User: The target is the ATP-dependent Clp protease adapter protein ClpS, from Pseudomonadota.

Target sequence: MAKTLSRPLLQQQNANRVGPTRKPGLDLLEKDEVKAKRPSMWNIVFYNDDYTSMDFVVFALIGVFHRSTEDALALTLAVHTQGKGIAGTYPFEIAEQKQCEVLLMAKIEEHPLRVEIERV

Starting nanobody, numbered sequentially: EVQLVESGGGLVQPGGSLRLSCTTSTSILRMPSLGWYRQAPGKQRELVASIDLGGDTDYADSMKGRFTISRDNARNTVFLEMNNLTTEDTAVYYCNAEGFLSLSRTRDYWGQGTQVTVSS

A model of the two together, with the target as the first chain:
């Protein structure tokens, strides 16, 4: 099941209030979080091997990474010809989730597909 | 099993043109490489042209400028347009497809061949 990312409904503290003093709140927390750390981006990399089927790789690229059929075929060809290919690029938590999802799918189908994540 | 059916061969005068067609029994989107080879009597089979899944082409040096390979993914067909034919082009022309068995492994499939004869 696809997870809804990132946009939980915020509990607004009466944000439309008018007054001379602004209370610290969501704006302050958001600014502090941004100042503290930038989100890092991570590549999810598929590696070539002798046993994984092309159909499985195409299926995973469409289903988990939402690639078009044409893009999935091109990426599969790149894995074949170049030894590896980038399935997608995401923040760390999402990249790790998608890596685990593909590895579980591969295990169920008994494919030895190697899937790694690497910081951009 | 993948089957390849060539057509379009025949007798043509020097300076003439022919278009060869090769239709596959399965999707050419599953084939990293498609090509045409030829074999004249007493000679080894030689590459004429190849085209990969991404559309990149390769031609034997003696064919450049005269021959054009192309593909029609919707019809599972690869073509060879041959122009300015000479008697040295007389040969049996074979369609070749390299099909995926896995990400890294492929198998070659060959058609039965179509005769091209260039003669006055």
């Amino acid at each position: 099941m696809a997870k809804t990312l990132s946009r939980p409904l915020l509990q607004q503290q009466n944000a439309n209030r008018v007054g001379p003093t602004r209370k610290p709140g969501l704006d302050l927390l958001e600014k502090d979080e941004v100042k503290a750390k930038r989100p890092s981006m991570w590549n999810i990399v598929f590696y070539n091997d002798d046993y994984t089927s092309m159909d499985f790789v195409v299926f995973a690229l469409i289903g988990v990474f939402h690639r078009s059929t044409e893009d999935a075929l091109a990426l599969t060809l790149a894995v074949h010809t170049q030894g590896k290919g980038i399935a997608g690029t995401y923040p760390f938590e999402i990249a790790e989730q998608k890596q685990c999802e593909v590895l579980l799918m591969a295990k169920i189908e008994e494919h030895p597909l190697r899937v790694e994540i690497e910081r951009v | 099993e993948v089957q390849l059916v060539e057509s379009g061969g025949g007798l043509v005068q020097p300076g003439g043109s022919l278009r060869l067609s090769c239709t596959t029994s399965t999707s050419i989107l599953r084939m990293p490489s498609l090509g045409w080879y030829r074999q004249a009597p007493g000679k080894q089979r030689e590459l004429v042209a190849s085209i990969d899944l991404g559309g990149d082409t390769d031609y034997a040096d003696s064919m450049k400028g005269r021959f054009t390979i192309s593909r029609d993914n919707a019809r599972n067909t690869v073509f060879l347009e041959m122009n300015n034919l000479t008697t040295e082009d007389t040969a049996v022309y074979y369609c070749n497809a390299e099909g995926f068995l896995s990400l890294s492994r492929t198998r070659d499939y060959w058609g039965q061949g179509t005769q091209v004869t260039v003669s006055s």

Reply: All structures and binding outcomes here are computed predictions, not measurements.

User: The binder's Arg30 forms a salt bridge with target Asp55. Does Arg30 to Lys leave binding intact?

Reply: No, it impairs predicted binding. Lysine keeps the bridge and also lies against target Met54, so the contacts alone don't explain the loss.

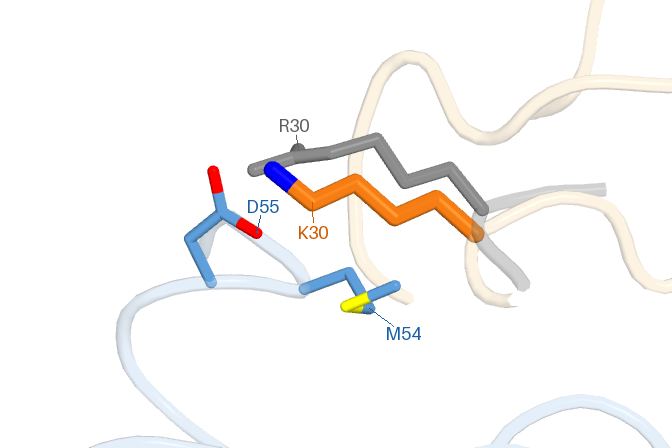
Arg30 to Lys, with the old side chain gray, the new one orange, and target Met54 and Asp55 blue. Each close-up shows one of several predicted models, with close polar atoms joined by dashes; the description keeps to bonds found in a majority of the models.

User: Say we engineer Gly54 to Trp and Arg105 to Tyr into the binder. Gly54 grazes target Leu77, while Arg105 rests on target Asp50 and hydrogen-bonds to its backbone. Gain, loss, or no real change?

Reply: A large predicted loss, with no reliable complex. Tryptophan may crowd the target helix, but the edits aren't separated.

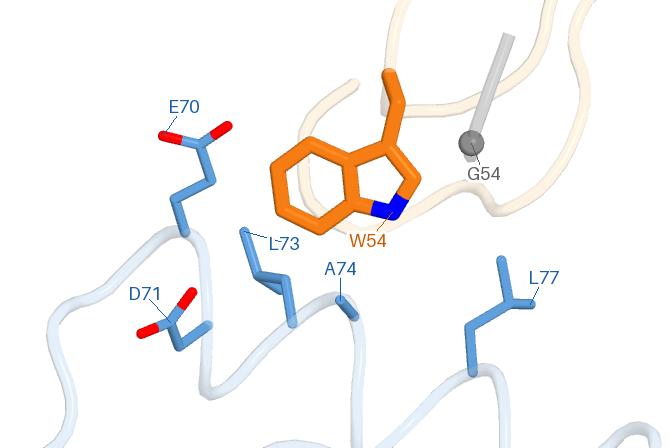
Gly54 to Trp beside target Leu73, Ala74 and Leu77.

User: Do Arg30 to Lys, Leu53 to Ile and Arg105 to Asn make a better binder? The arginines contact target Asp55 and Asp50, and Leu53 brushes target Leu73 and Leu77.

Reply: No, a far worse one in prediction, and its placement is uncertain. Replacing both arginines may weaken the hold on those acidic residues.

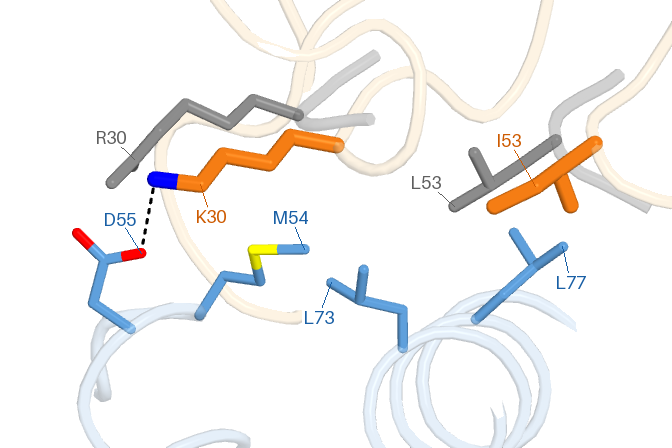
Arg30 to Lys and Leu53 to Ile, with target Asp55, Leu73 and Leu77.

User: Do Leu29 to Ala, Arg30 to Lys and Phe100 to Val leave binding intact? Leu29 meets target Leu73, Arg30 pairs with target Asp55, and Phe100 covers target Met54 and His80.

Reply: No, modelled binding falls sharply, leaving no dependable pose. The smaller side chains probably give up hydrophobic packing.

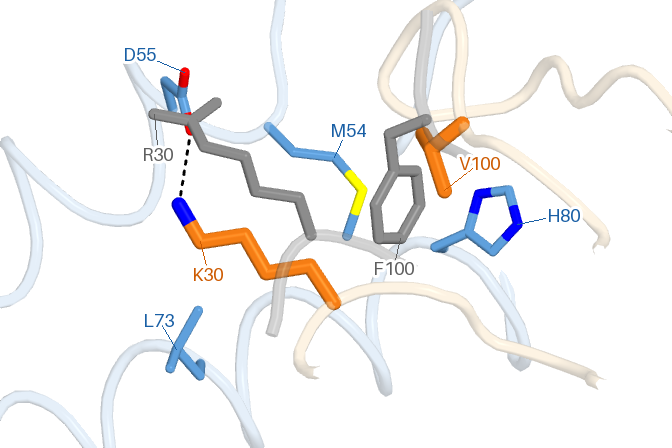
Arg30 to Lys and Phe100 to Val, with target Met54, Asp55 and His80.

User: Say we make Arg30 to Tyr, at the salt bridge, and Ser102 to Gln. Ser102 hydrogen-bonds to target Asp50's backbone and touches target Tyr51. Gain, loss, or neither?

Reply: A large computed loss, without a settled pose. The missing charge or the longer side chain at 102 could be responsible.

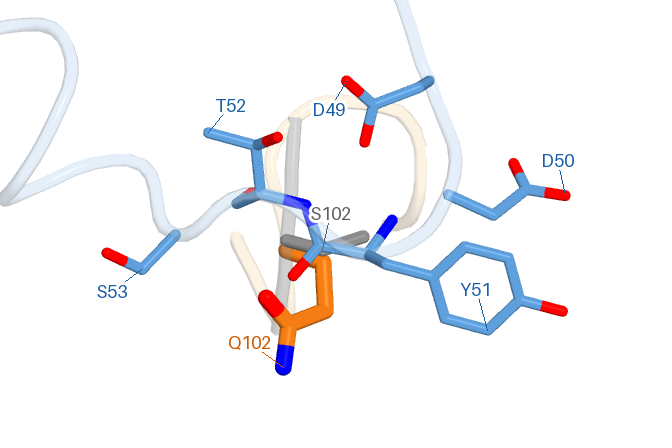
Ser102 to Gln beside target Asp50 and Tyr51.

User: Ser104 hydrogen-bonds with target Asn48, Asp49 and Asp50, using both backbone and side chain. Does Ser104 to Thr make a better binder?

Reply: No, it is predicted to be far worse, with no trustworthy placement. Threonine keeps the hydroxyl, so its extra methyl may not fit this close network.

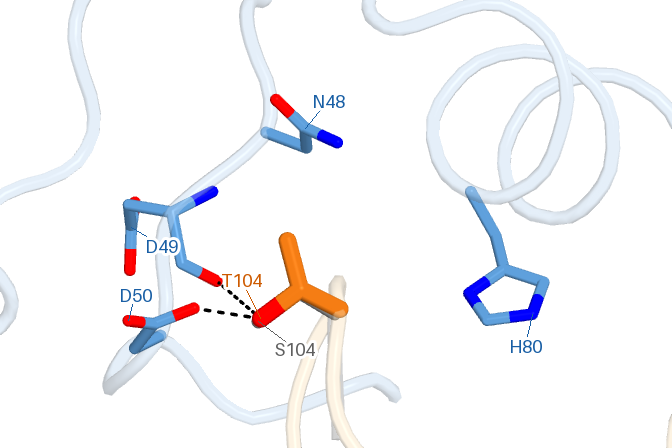
Ser104 to Thr among target Asn48, Asp49 and Asp50.

User: Do Phe100 to Tyr, Leu103 to Asn and Ser104 to His preserve binding? Beyond the Phe100 packing and Ser104 network, this alters Leu103, which nestles among target Asn48, Thr52, Val57 and Val79 while its backbone hydrogen-bonds to target Thr52 and His80.

Reply: No, expected binding drops steeply, and the pose is unresolved. Asparagine may suit that partly hydrophobic pocket poorly, though any of the edits could contribute.

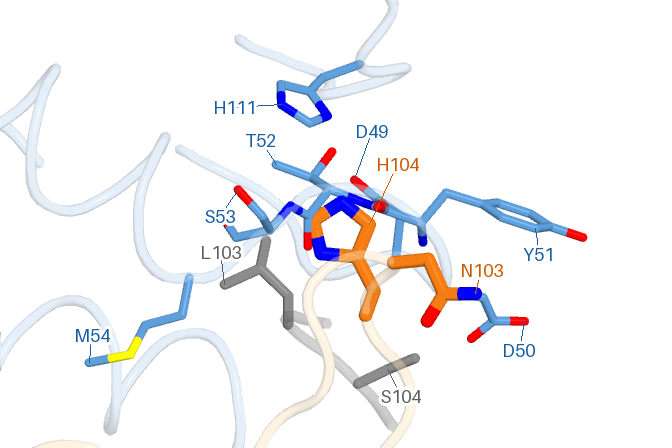
Leu103 to Asn and Ser104 to His, laid onto the baseline pose near target Asp49, Asp50 and Thr52.

User: Suppose we make Phe100 to Ile and Arg105 to Trp, changing the partners of target Met54, His80 and Asp50. Gain, loss, or no real change?

Reply: A large predicted loss. No clear complex emerges, perhaps because a flat ring at 100 and a positive charge at 105 disappear together.

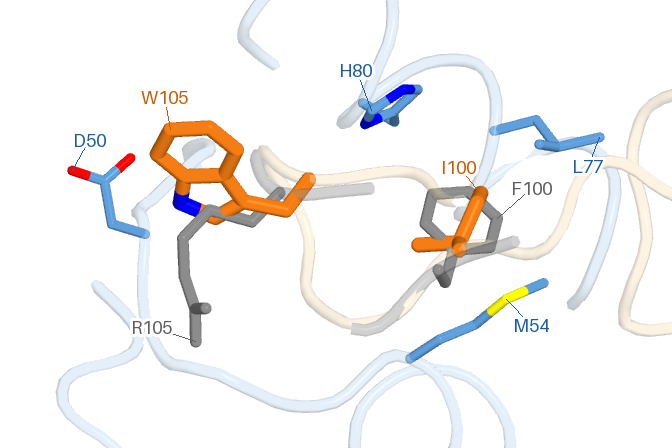
Phe100 to Ile and Arg105 to Trp, with target Asp50, Met54 and His80.

User: Do Pro32 to Tyr, Leu53 to Tyr and Thr106 to Leu improve the binder? Their present target contacts are faint: Pro32 with Leu77 and His80, Leu53 with Leu73 and Leu77, and Thr106 with His80.

Reply: No, this candidate is modelled as far worse and can't be placed reliably. The combined bulk may exceed the room along the helix.

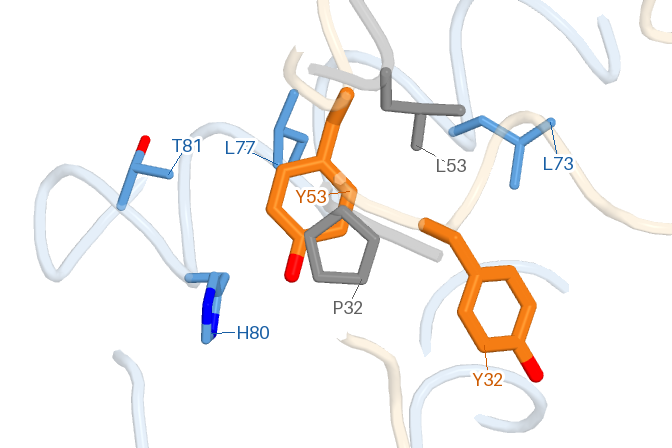
Pro32 to Tyr and Leu53 to Tyr, laid onto the baseline pose by target Leu73, Leu77 and His80.

User: Do Leu53 to Gly, Leu103 to Ile and Thr106 to Ser leave binding intact? Leu103 occupies the pocket, and the others skim the target helix.

Reply: No, predicted binding suffers badly, with no convincing pose. Isoleucine branches closer to the backbone and may fit the pocket poorly, but it isn't tested alone.

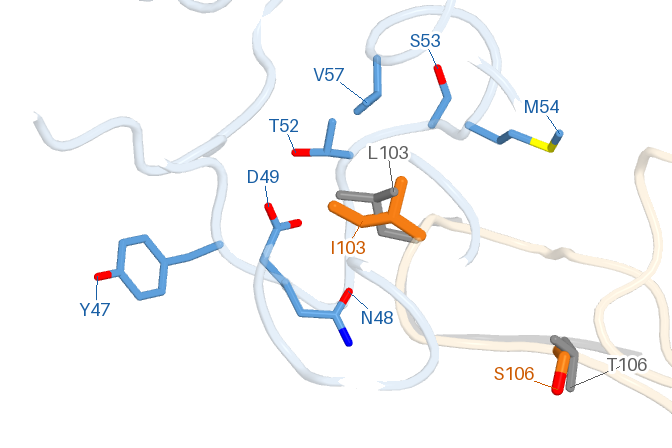
Leu103 to Ile and Thr106 to Ser, with target Asn48, Thr52 and Val57.

User: Say we make Ile28 to Leu, Arg30 to Lys and Gly54 to Ala. Ile28 has no consistent target contact, Arg30 pairs with target Asp55, and Gly54 grazes target Leu77. Gain, loss, or neither?

Reply: A predicted gain, so this candidate becomes the baseline. The contacts at these positions are unchanged and don't explain it. Since Lys30 alone is unfavorable, the benefit plausibly involves Leu28, Ala54 or both.

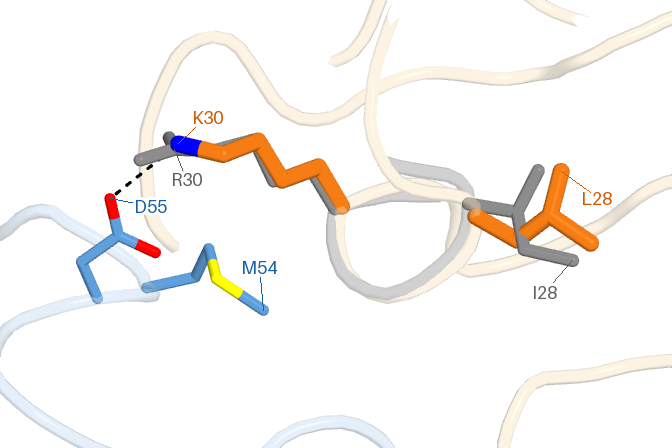
Arg30 to Lys and Ile28 to Leu, with target Met54 and Asp55 and the old binder laid onto the new pose.

User: Do Leu29 to Trp, Ala54 to Arg and Asn96 to Lys make this baseline better? Leu29 rests on target Leu73, Ala54 brushes target Leu77, and Asn96 has no regular target partner.

Reply: No, far worse in prediction, with an uncertain pose. Large side chains at 29 and 54 may collide with the helix.

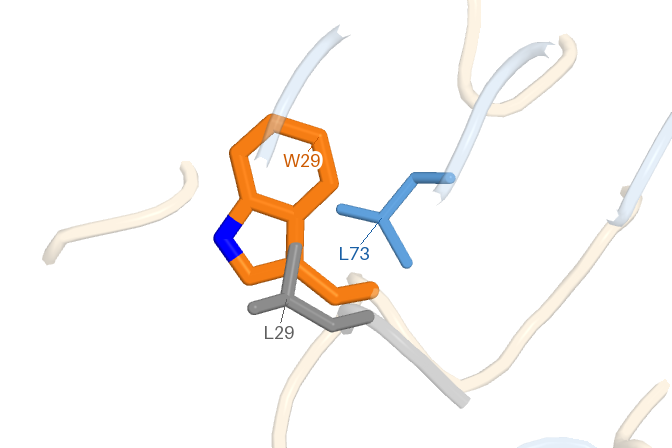
Leu29 to Trp beside target Leu73.

User: Do Lys30 to Arg and Asp108 to Glu leave binding intact? Lys30 bridges to target Asp55, while Asp108 makes no lasting target contact.

Reply: Yes, and predicted binding improves, so both join the baseline. Arg30 keeps the bridge, and Glu108 gains no steady partner. Arginine's broader charged group may pair better with aspartate, consistent with the first candidate, though Glu108 could contribute.

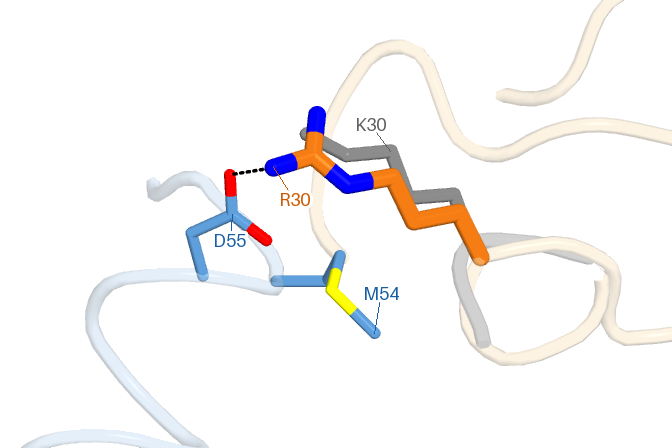
Lys30 to Arg beside target Met54 and Asp55.

User: Say we make Ser102 to Tyr, where serine meets target Asp50 and Tyr51. Gain, loss, or no real change?

Reply: A large computed loss, with no credible pose. The ring is probably too big to sit against this target loop.

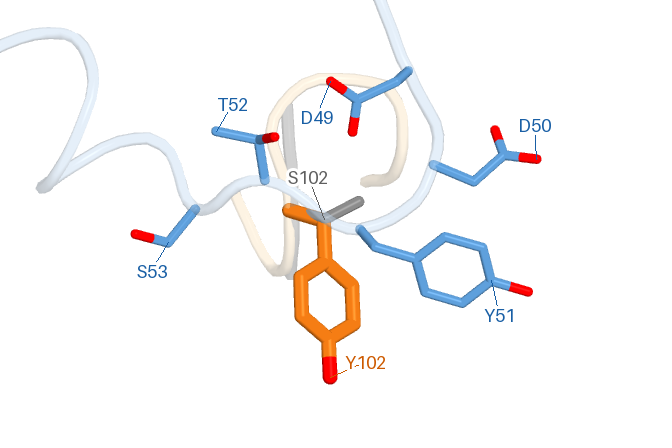
Ser102 to Tyr beside target Asp50 and Tyr51.

User: Leu103 sits among target Asn48, Thr52, Val57 and Val79. Does Leu103 to Gly make a better binder?

Reply: No, it is modelled as far worse, and no firm pose remains. Glycine presumably empties the pocket and loosens the binder's loop.

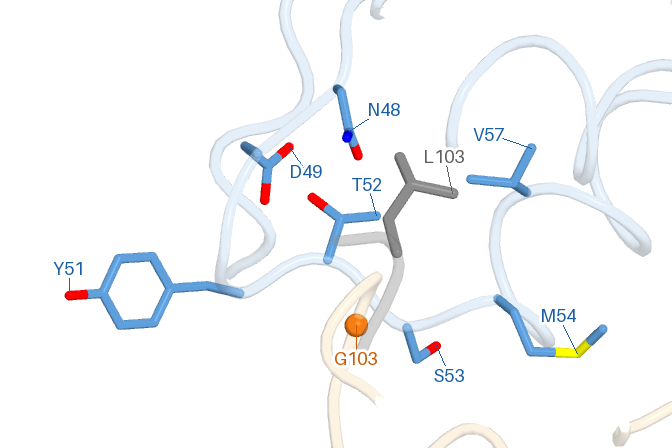
Leu103 to Gly, laid onto the baseline pose among target Asn48, Thr52 and Val57.

User: Ser102 hydrogen-bonds to target Asp50's backbone and rests on target Tyr51. Does Ser102 to Ala leave binding intact?

Reply: Yes, predicted binding is essentially untouched, and the baseline keeps serine. Alanine loses the hydrogen bond but still touches target Tyr51, suggesting that small size matters more than the hydroxyl.

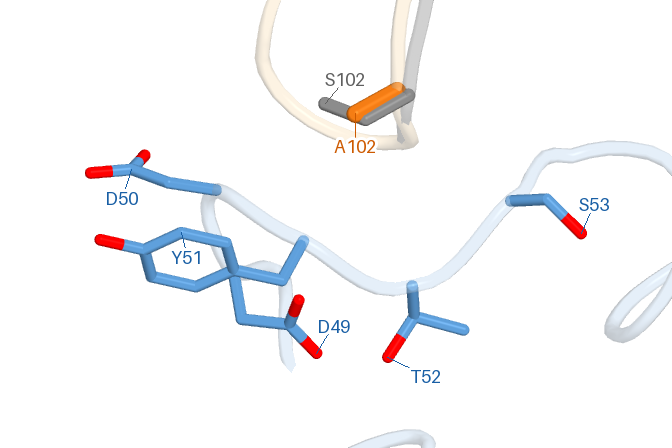
Ser102 to Ala beside target Asp50 and Tyr51.

User: Say we make Arg105 to Tyr, where arginine hydrogen-bonds to target Asp50's backbone. Gain, loss, or no real change?

Reply: A predicted loss. Tyrosine leans on target Asp50 without that bond, and losing a positive charge beside an acidic loop may add to the cost.

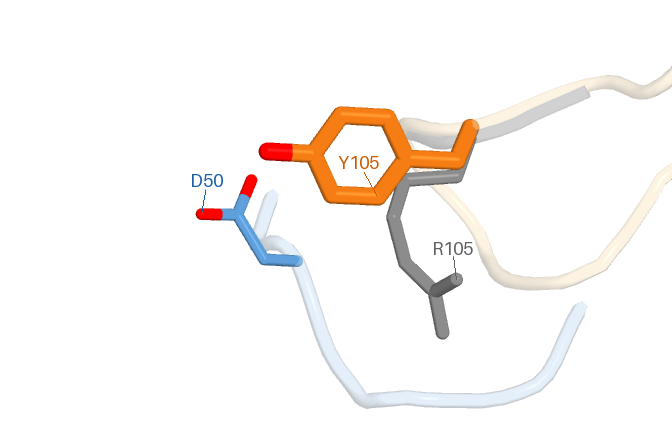
Arg105 to Tyr beside target Asp50.

User: Pro32 lightly touches target Leu77 and His80. Does Pro32 to Val make a better binder?

Reply: Yes, it improves predicted binding, so it enters the baseline. Valine sits against target His80, probably turning a glancing contact into useful packing.

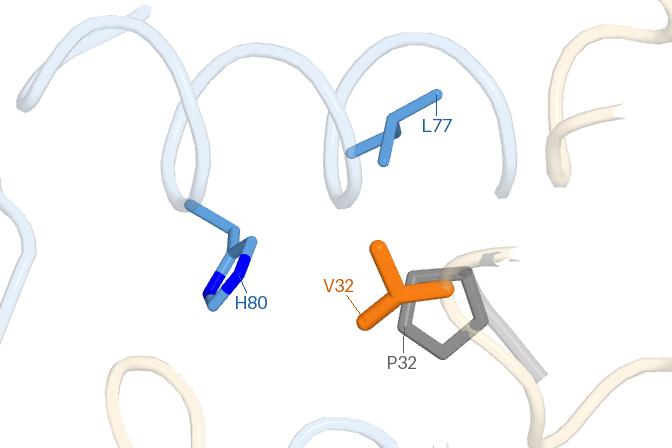
Pro32 to Val beside target Leu77 and His80.

User: Which design is best overall, and what does this target want?

Reply: The best carries Ile28 to Leu, Pro32 to Val, Gly54 to Ala and Asp108 to Glu. Its interface is confidently modelled, and its predicted binding is far better than the starting nanobody's.

Its sequence: EVQLVESGGGLVQPGGSLRLSCTTSTSLLRMVSLGWYRQAPGKQRELVASIDLAGDTDYADSMKGRFTISRDNARNTVFLEMNNLTTEDTAVYYCNAEGFLSLSRTREYWGQGTQVTVSS

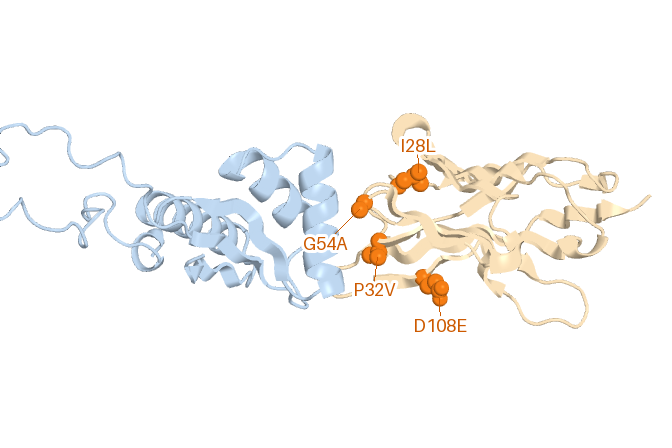
The whole final complex, with the target pale blue, the binder pale orange, and side chains that differ from the start as orange spheres.

The predictions favor a CDR3 loop fitted closely to the target loop around Asp50. That means leucine at binder position 103 for the pocket, serine at 104 for the hydrogen-bond network, a small residue at 102 and arginine at 105. Phe100 covers target Met54 and His80, though it is never edited alone.

Elsewhere they favor binder Arg30 opposite target Asp55 and Val32 against target His80. In the best design, binder Leu29, Asp52, Leu53 and Ala54 line the target helix bearing Leu73, Ala74 and Leu77.

They disfavor emptying the pocket, adding even a methyl at 104, or placing tyrosine at 102 or 105. Very bulky residues facing the helix also look unfavorable, although that evidence comes only from combined edits.